# Substitutions in a nanobody against a cyclic nucleotide-binding domain protein

The target is a cyclic nucleotide-binding domain-containing protein from Actinomycetota: MLTEIHHLREFKIFEELNERELEVIASIANTDEVETGTILTRVGTSPSTLYLIMKGLVSIMTSGPEGEQVTVDQVGPGHIVGWSALTGTQMYTASTVTAEPSTLIVINGRKLRQIFEVNNHIGYRVLKGIGYTLARRMAAIETKIAVNSGGKG

The starting binder is a nanobody (VHH) of 124 residues: QVQLVESGGGLVQAGGSLRLSCAASERSLSKYDMGWFRQAPGKEREFVAAIIRAFSNLDYADSVKGRFTISRDNNKNTISLQMNSLKPEDTAVYYCAAAEDAIFMRRPESWDHWGQGTQVTVSS

The two are predicted to dock like this:
């Protein structure tokens, strides 16, 4: 299903892009509906796809001590998973799975990187938005650690 | 800076209804993700409902789906939680929360601003 520009505007990573730049992103984006339990990224696999959440909830998973999958956290509308497809890392850093029926904008990472190469302004603004998201995520984790550390006797 | 003040709490019999309200000092809450959390004695603060700025998305804890409704009134710069079919297990202090970006919306750690809370007590 085609992705509309106004849906892209809802994401912080695109908030500094103008209408023409959003049209370029929309030209390579598809909107899909997926059911609960759909695996979006698998840690250690080659990153190919960026996912933007319009509706639903996505679990971020890690391996426990015995290899079991453990949900670390969940992200919802306006947030993204699979940004390894853009950052130059060679593998996804986390496994992610839908926790409920979800509507996702799906963007091929290679095509998006090609857009960045041709238009460095788009690349700069999107990667800046990803940096903001990472900083917010790190701050939330640091707060959680501080609370747990302050709680020990 | 945003300051949040909850109101509308009280004592109600099981099966009854209450409407909580959260007023903000900011001119516009439209820049914020808004949520309700609750905390019963001896328990951790838990997620109840959120209205997320992106796509005006609504999210509810499973335990309150179908009974509670979160809403936003931009003209009054408030959010509300309509609580119907109340049960004794809904007894808690209810907190209003705001964040510019509640990345882990069901986790209290992702919310930047908190009200002082309002007590809801549901008697048998």
């Amino acid at each position: 299903m085609l992705t509309e520009i106004h849906h892209l505007r809802e994401f912080k990573i695109f908030e500094e892009l103008n209408e023409r730049e959003l049209e370029v992103i929309a030209s390579i984006a598809n909107t899909d509906e997926v059911e609960t339990g759909t695996i979006l990224t698998r840690v250690g696999t080659s990153p190919s796809t960026l996912y933007l959440i319009m509706k639903g909830l996505v679990s971020i998973m890690t391996s426990g001590p015995e290899g079991e999958q453990v949900t670390v956290d969940q992200v919802g509308p306006g947030h993204i998973v699979g940004w390894s497809a853009l950052t130059g890392t060679q593998m996804y850093t986390a496994s992610t799975v839908t926790a409920e029926p979800s509507t996702l904008i799906v963007i091929n990472g290679r095509k998006l990187r090609q857009i960045f190469e041709v238009n460095n302004h788009i690349g700069y603004r999107v990667l800046k938005g990803i940096g903001y998201t990472l900083a917010r995520r790190m701050a939330a984790i640091e707060t959680k650690i501080a609370v747990n550390s302050g709680g020990k006797g | 800076q945003v300051q949040l003040v909850e109101s509308g709490g009280g004592l109600v019999q099981a099966g009854g209804s209450l409407r909580l309200s959260c007023a903000a000092s900011e001119r516009s809450l439209s820049k914020y993700d808004m949520g309700w959390f609750r905390q019963a004695p001896g328990k951790e603060r838990e997620f109840v409902a959120a209205i997320i700025r992106a796509f005006s998305n609504l999210d509810y804890a499973d335990s309150v789906k179908g009974r509670f409704t979160i809403s936003r009134d931009n003209n009054k710069n408030t959010i509300s939680l309509q609580m119907n079919s109340l049960k004794p297990e809904d007894t808690a202090v209810y907190y209003c929360a705001a964040a510019e970006d509640a990345i882990f919306m069901r986790r209290p750690e992702s919310w930047d601003h908190w009200g002082q809370g309002t007590q809801v007590t549901v008697s048998s």

The site on the target combines strand residues, including V72 to V75 and H79, with helical residues from Y132 to K144. It offers nonpolar surface at V75, A140 and I141, along with acidic D73 and basic R136, R137 and K144. The binder's CDR3 loop covers this region, while its CDR2 loop meets target H7, E10, F11, M54 and P77.

Numbering is sequential along each chain and follows no antibody scheme. Every structure and every effect on binding described here is computed rather than measured.

## Trial 1: I103V

Would I103V be a step backward for this binder? No, it is predicted to be a step forward from the starting design.

In CDR3, binder I103 rests against target H79, T133 and R137. Valine keeps H79 and R137 and exchanges T133 for R136, while binder A54 loses its contact with target P77. Valine is also branched and nonpolar but has one carbon fewer, which may fit this space more comfortably. I103V is carried forward in the running best.

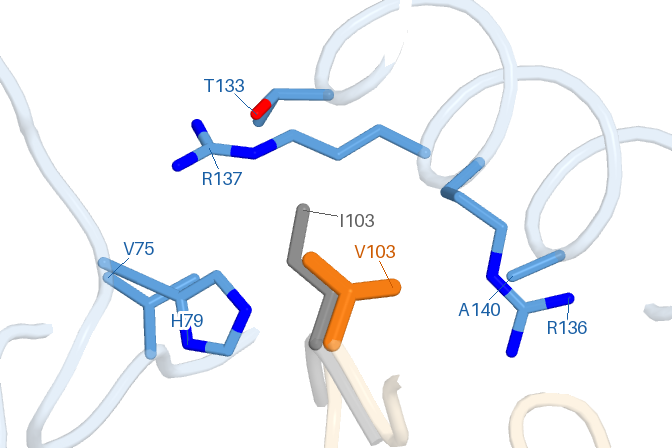
I103V is shown with the old side chain in gray, the new one in orange and target residues, including H79, T133, R136 and R137, in blue. Only one of the repeated predictions is pictured each time, with dashes for its possible hydrogen bonds; only those that persist from model to model count as bonds in the text.

## Trial 2: R107Y

Does the R107Y variant bind the target more tightly than the running best? No; predicted binding is far weaker.

Binder R107, in CDR3, forms a salt bridge with target D73, although it also lies near the positive K144. Tyrosine only grazes K144, and binder D101 and V103 lose their packing against target Y132 and R136, respectively. The salt bridge appears to be worth more than any relief from charge repulsion, and R107 stays.

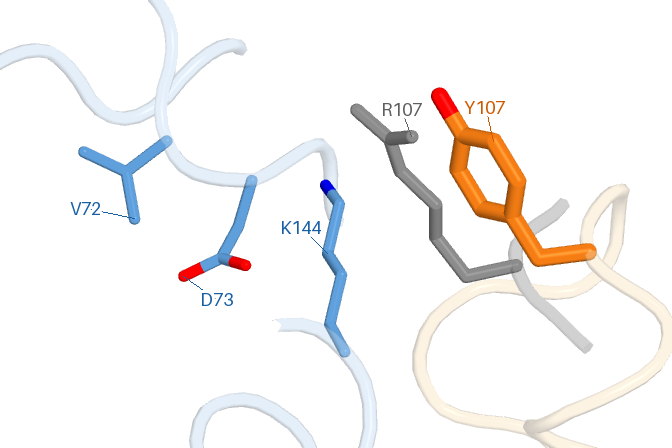
R107Y is shown with target V72, D73 and K144.

## Trial 3: M105Q

If we introduce M105Q, should we expect the binder to improve? Yes, an improvement is expected.

Binder M105, in CDR3, only brushes target L57, G76 and P77. Glutamine does much the same, adding a light touch on Q74. Elsewhere, binder A54 regains target P77 and binder F104 reaches target I141. A neutral polar side chain may suit this loosely contacting position, or the benefit may come from those other contacts. M105Q joins I103V in the running best.

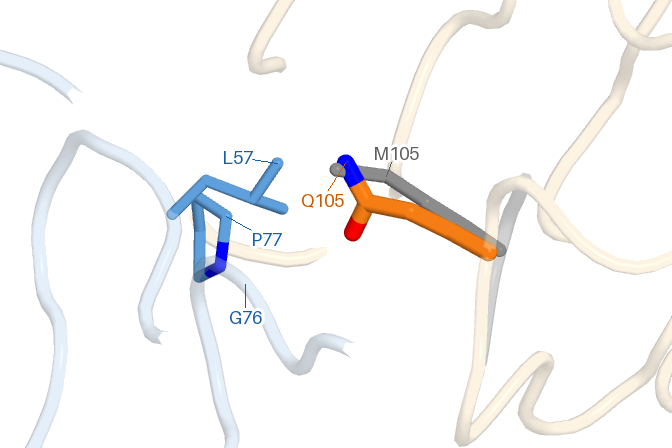
M105Q is shown with target L57, G76 and P77.

## Trial 4: R106I

Does the binder bind the target better with R106I? No, it is predicted to bind far worse.

In the running best, CDR3 residue R106 lies against target L57 and forms a salt bridge with target E100. Isoleucine makes no consistent contact with the target, and binder F104 loses target I141. A shorter, uncharged side chain probably cannot replace arginine's reach and charge, so the substitution is dropped.

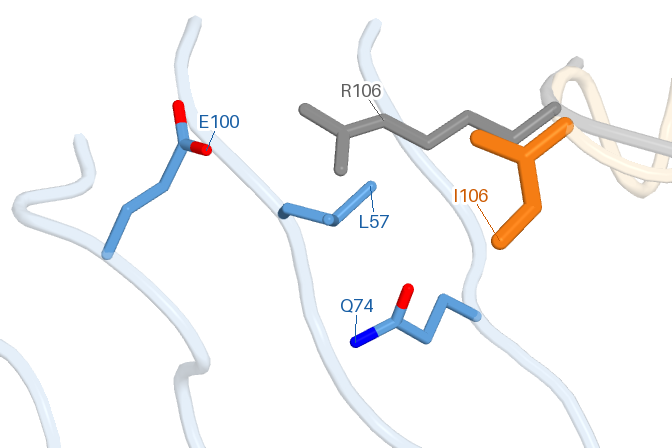
R106I is shown with target L57, Q74 and E100.

## Trial 5: F104N

Might F104N make this nanobody a weaker binder of the target? Yes, a much weaker one, according to the prediction.

Binder F104, in CDR3, spans the strand and helical parts of the site, contacting target D73, V75, R137, A140 and I141. Asparagine hydrogen-bonds to D73 and the backbone of Q74, and sits against Q74, but gives up the rest. The new polar bonds apparently cannot make up for the ring's broad packing. F104 remains.

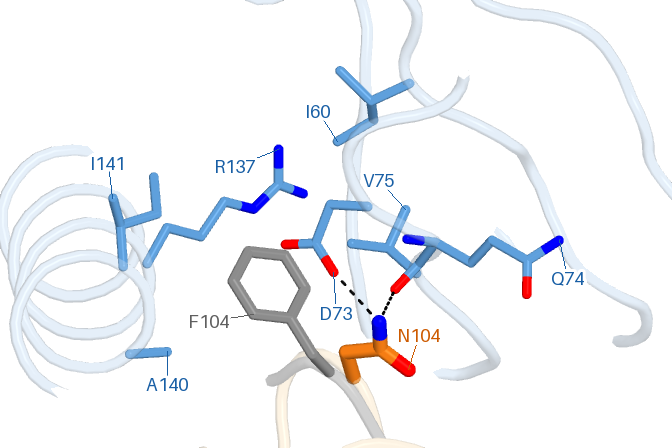
F104N is shown with target residues including D73, Q74, V75, R137, A140 and I141.

## Trial 6: A102F

Would A102F be a step backward for this binder? Yes, modelled binding worsens sharply.

Binder A102, in CDR3, has only glancing contact with target H79 and R136. With phenylalanine, a backbone hydrogen bond links this position to H79. New hydrogen bonds also join binder N57 to the backbone of target M54, and binder D101 to target Y132.

However, binder D101 loses its hydrogen bond to target H79, and binder F104 loses target I141. The bulky ring seems to shift the interface at a cost that the new bonds do not repay. Alanine is kept.

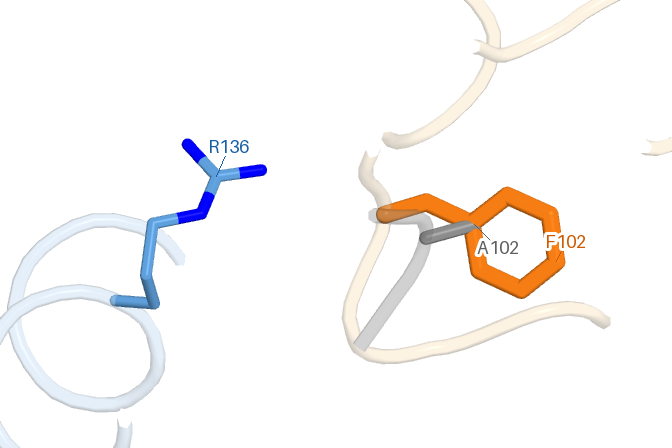
A102F is shown with target R136.

## Trial 7: R106K

Does the R106K variant bind the target more tightly than the running best? No; computed binding is weaker.

Lysine preserves the positive charge of binder R106, yet it loses the salt bridge to target E100 and only skims target L57 and Q74. Taken with R106I, this suggests that charge helps but that arginine's longer reach and flat guanidinium group matter too. The running best keeps arginine.

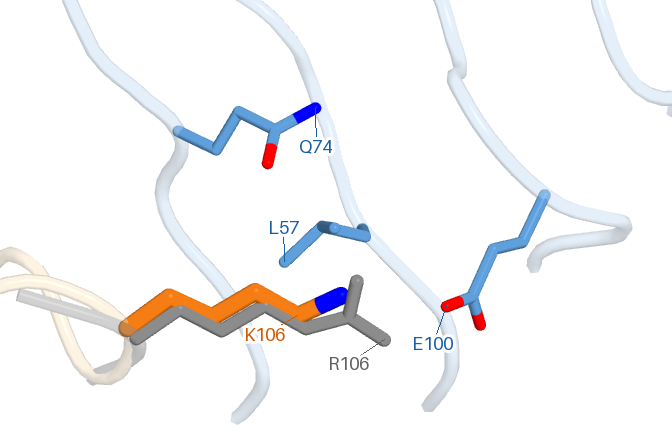
R106K is shown with target L57, Q74 and E100.

## Trial 8: F104D

If we introduce F104D, should we expect the binder to improve? No, expect a steep decline.

Like asparagine, aspartate hydrogen-bonds to the backbone of target Q74 and forfeits the ring's contacts with target V75, R137, A140 and I141. It also places a negative charge against target D73. Repulsion may contribute, but neutral asparagine fares badly too, so lost packing is the likelier shared cause. The substitution is discarded.

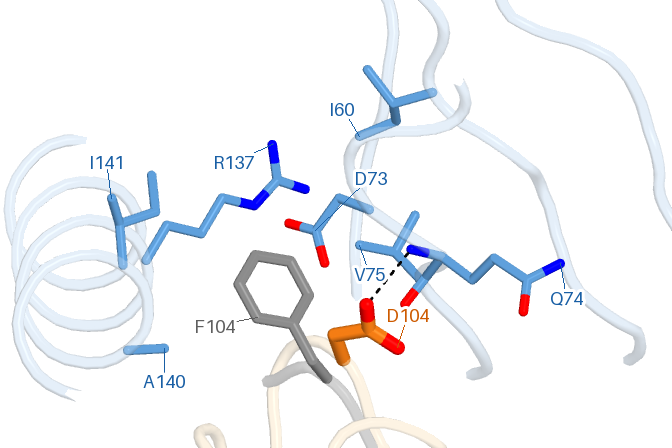
F104D is shown with target residues including D73, Q74, V75, R137, A140 and I141.

## Trial 9: A102S

Does the binder bind the target better with A102S? No, it is predicted to bind worse.

Serine loses even alanine's faint contacts with target H79 and R136, although binder R107 gains a hydrogen bond to the backbone of target V72. These changes do not readily explain the decline. Since phenylalanine is also disfavored, the loop may need a residue here that is both small and nonpolar. A102 stays.

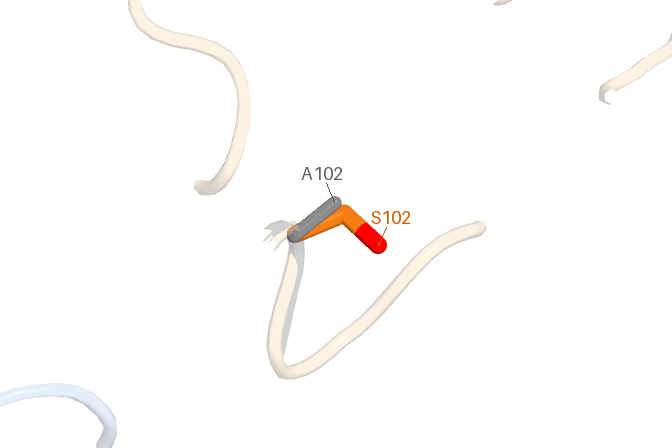
A102S is shown with no target residue near enough to be drawn.

## Trial 10: E109T

Might E109T make this nanobody a weaker binder of the target? Not weaker, just about equivalent in the prediction.

Binder E109, in CDR3, lies against target T143 and K144. Threonine keeps both contacts, packs against target A140 and hydrogen-bonds to its backbone. Binder R107 also picks up A140. These gains may be offset by removing a negative charge near target K144. With no clear advantage to threonine, the running best retains E109.

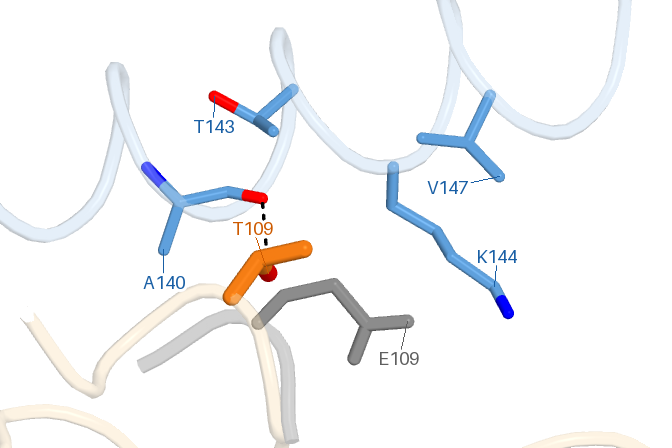
E109T is shown with target A140, T143, K144 and V147.

## Trial 11: Q105E

Would Q105E be a step backward for this binder? Yes, predicted binding worsens.

Glutamate keeps glutamine's light contacts with target Q74, G76 and P77 but loses L57, while binder R107 gains a hydrogen bond to the backbone of target V72. The two side chains have nearly the same shape, so charge is the likely cause, perhaps because the site includes acidic D73 and E100. The contacts themselves show no such repulsion. Q105 is kept.

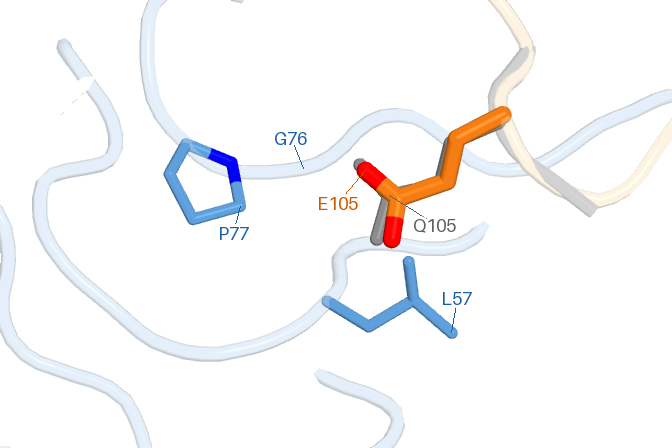
Q105E is shown with target L57, G76 and P77.

## Trial 12: N57S

Does the N57S variant bind the target more tightly than the running best? Yes, it is predicted to bind more tightly.

Binder position 57, in CDR2, rests on target P77 as either asparagine or serine. The contact gained is in CDR3, where binder R107 hydrogen-bonds to the backbone of target V72. That bond also appears with R106I, A102S and Q105E, so it cannot by itself explain the improvement. The smaller serine may let the binder settle more easily. N57S joins I103V and M105Q in the running best.

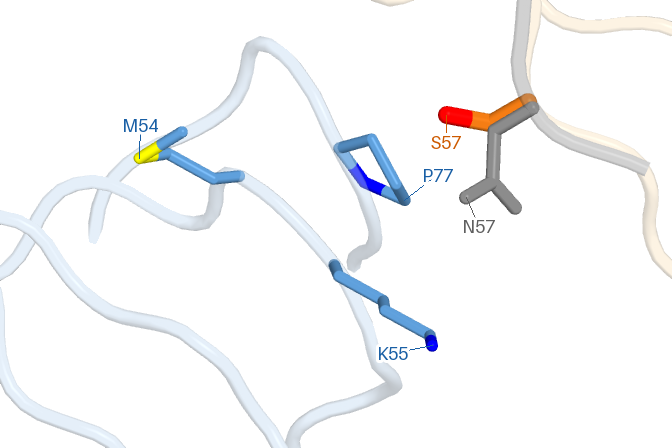
N57S is shown with target M54, K55 and P77.

## Trial 13: F104R

If we introduce F104R, should we expect the binder to improve? No, expect a large decline.

Arginine forms a salt bridge with target D73, but it brings a positive charge near target R137 and loses the packing against V75, R137, A140 and I141. Binder A54 and D101 also lose their contacts with target P77 and Y132, respectively. Neutral polar, acidic and basic replacements all fall far short, which points to a need for nonpolar bulk. F104 is retained.

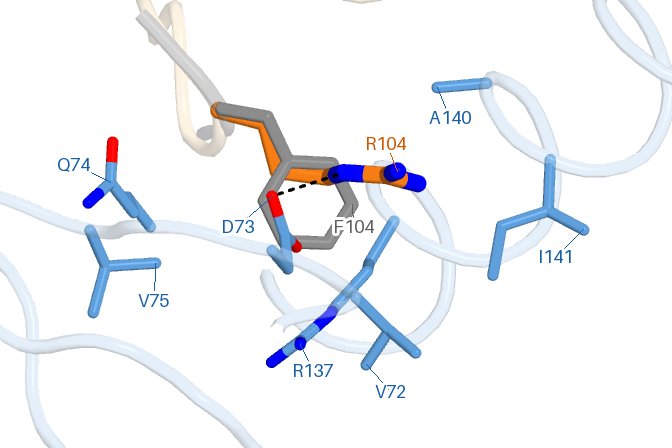
F104R is shown with target residues including D73, V75, R137, A140 and I141.

## Trial 14: V103R

Does the binder bind the target better with V103R? No, modelled binding is far worse.

In the running best, V103 nestles against target R136 and R137. Arginine contacts target V75, H79 and R137, but sets its charge beside that of R137. Binder D101, F104 and E109 lose their packing against target Y132, R137 and A140, respectively. Excess size and repulsion probably both contribute, in keeping with the preference for valine over isoleucine. V103 stays.

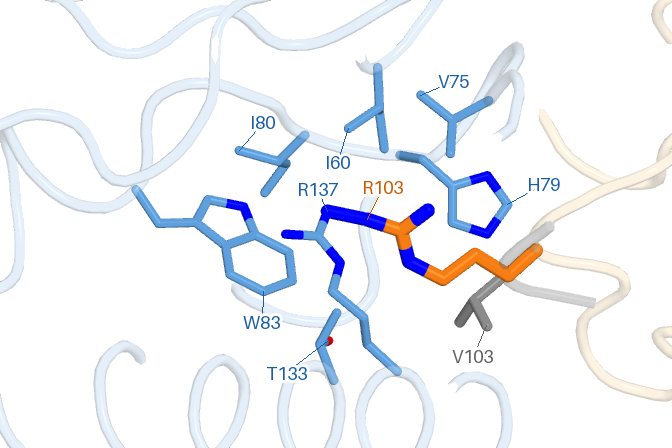
V103R is shown with target residues including V75, H79, T133 and R137.

## Trial 15: R107P

Might R107P make this nanobody a weaker binder of the target? Yes, a weaker binder is predicted.

Binder R107 now makes both the salt bridge to target D73 and the hydrogen bond to the backbone of target V72. Proline makes neither and scarcely reaches D73. As with tyrosine, losing the salt bridge is a plausible cause, and the substitution is not carried forward.

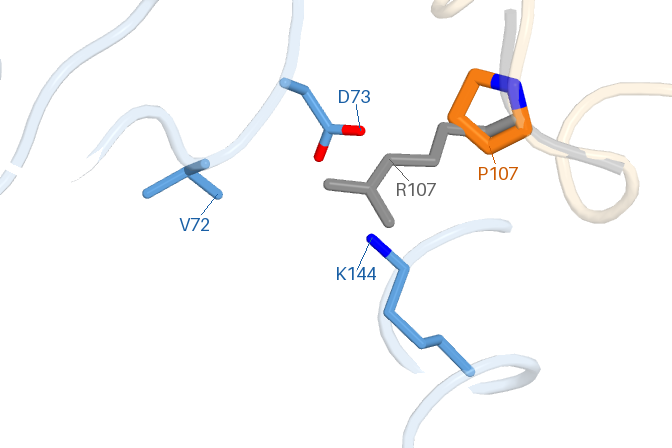
R107P is shown with target V72, D73 and K144.

## The design with N57S, I103V and M105Q

The best design overall carries N57S, I103V and M105Q. It is predicted to bind far better than the starting nanobody, and its interface is modelled with confidence.

Its sequence is: QVQLVESGGGLVQAGGSLRLSCAASERSLSKYDMGWFRQAPGKEREFVAAIIRAFSSLDYADSVKGRFTISRDNNKNTISLQMNSLKPEDTAVYYCAAAEDAVFQRRPESWDHWGQGTQVTVSS

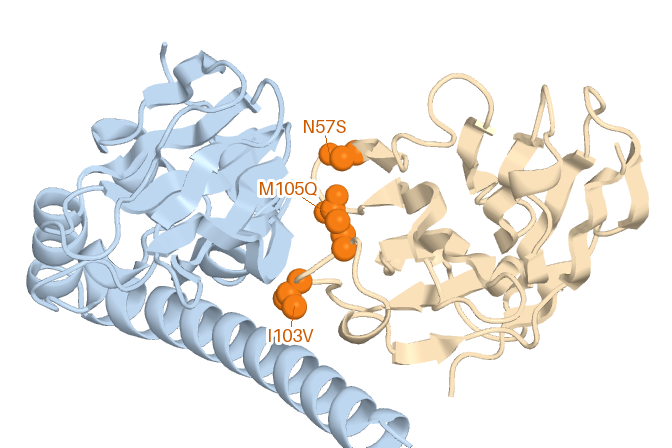
The final complex is shown with the target in pale blue, the binder in pale orange and the side chains of binder S57, V103 and Q105 as orange spheres.

## What this target wants from a binder

The predictions favor a CDR3 built around a large nonpolar side chain at binder position 104, where phenylalanine bridges target V75 and the helical residues R137, A140 and I141. They favor arginine at binder 107, paired with target D73, and at binder 106, against target L57. The salt bridge from R106 to target E100 is less certain, since it is not evident in the final model.

At other binder positions, the predictions prefer small or neutral residues: alanine at 102, valine at 103, glutamine at 105 and serine at 57. Position 109 accepts glutamate or threonine. In the final model, binder F55 also lies against target H7, E10, F11 and M54, binder D101 hydrogen-bonds to target H79, and binder D112 pairs with target R136, although no trial tests these positions.

The predictions disfavor bulk or a hydroxyl at binder 102, a long positive side chain at 103, a negative charge at 105 and the loss of arginine at 106 or 107. They also consistently weigh against trading the packing of F104 for a hydrogen bond or a salt bridge.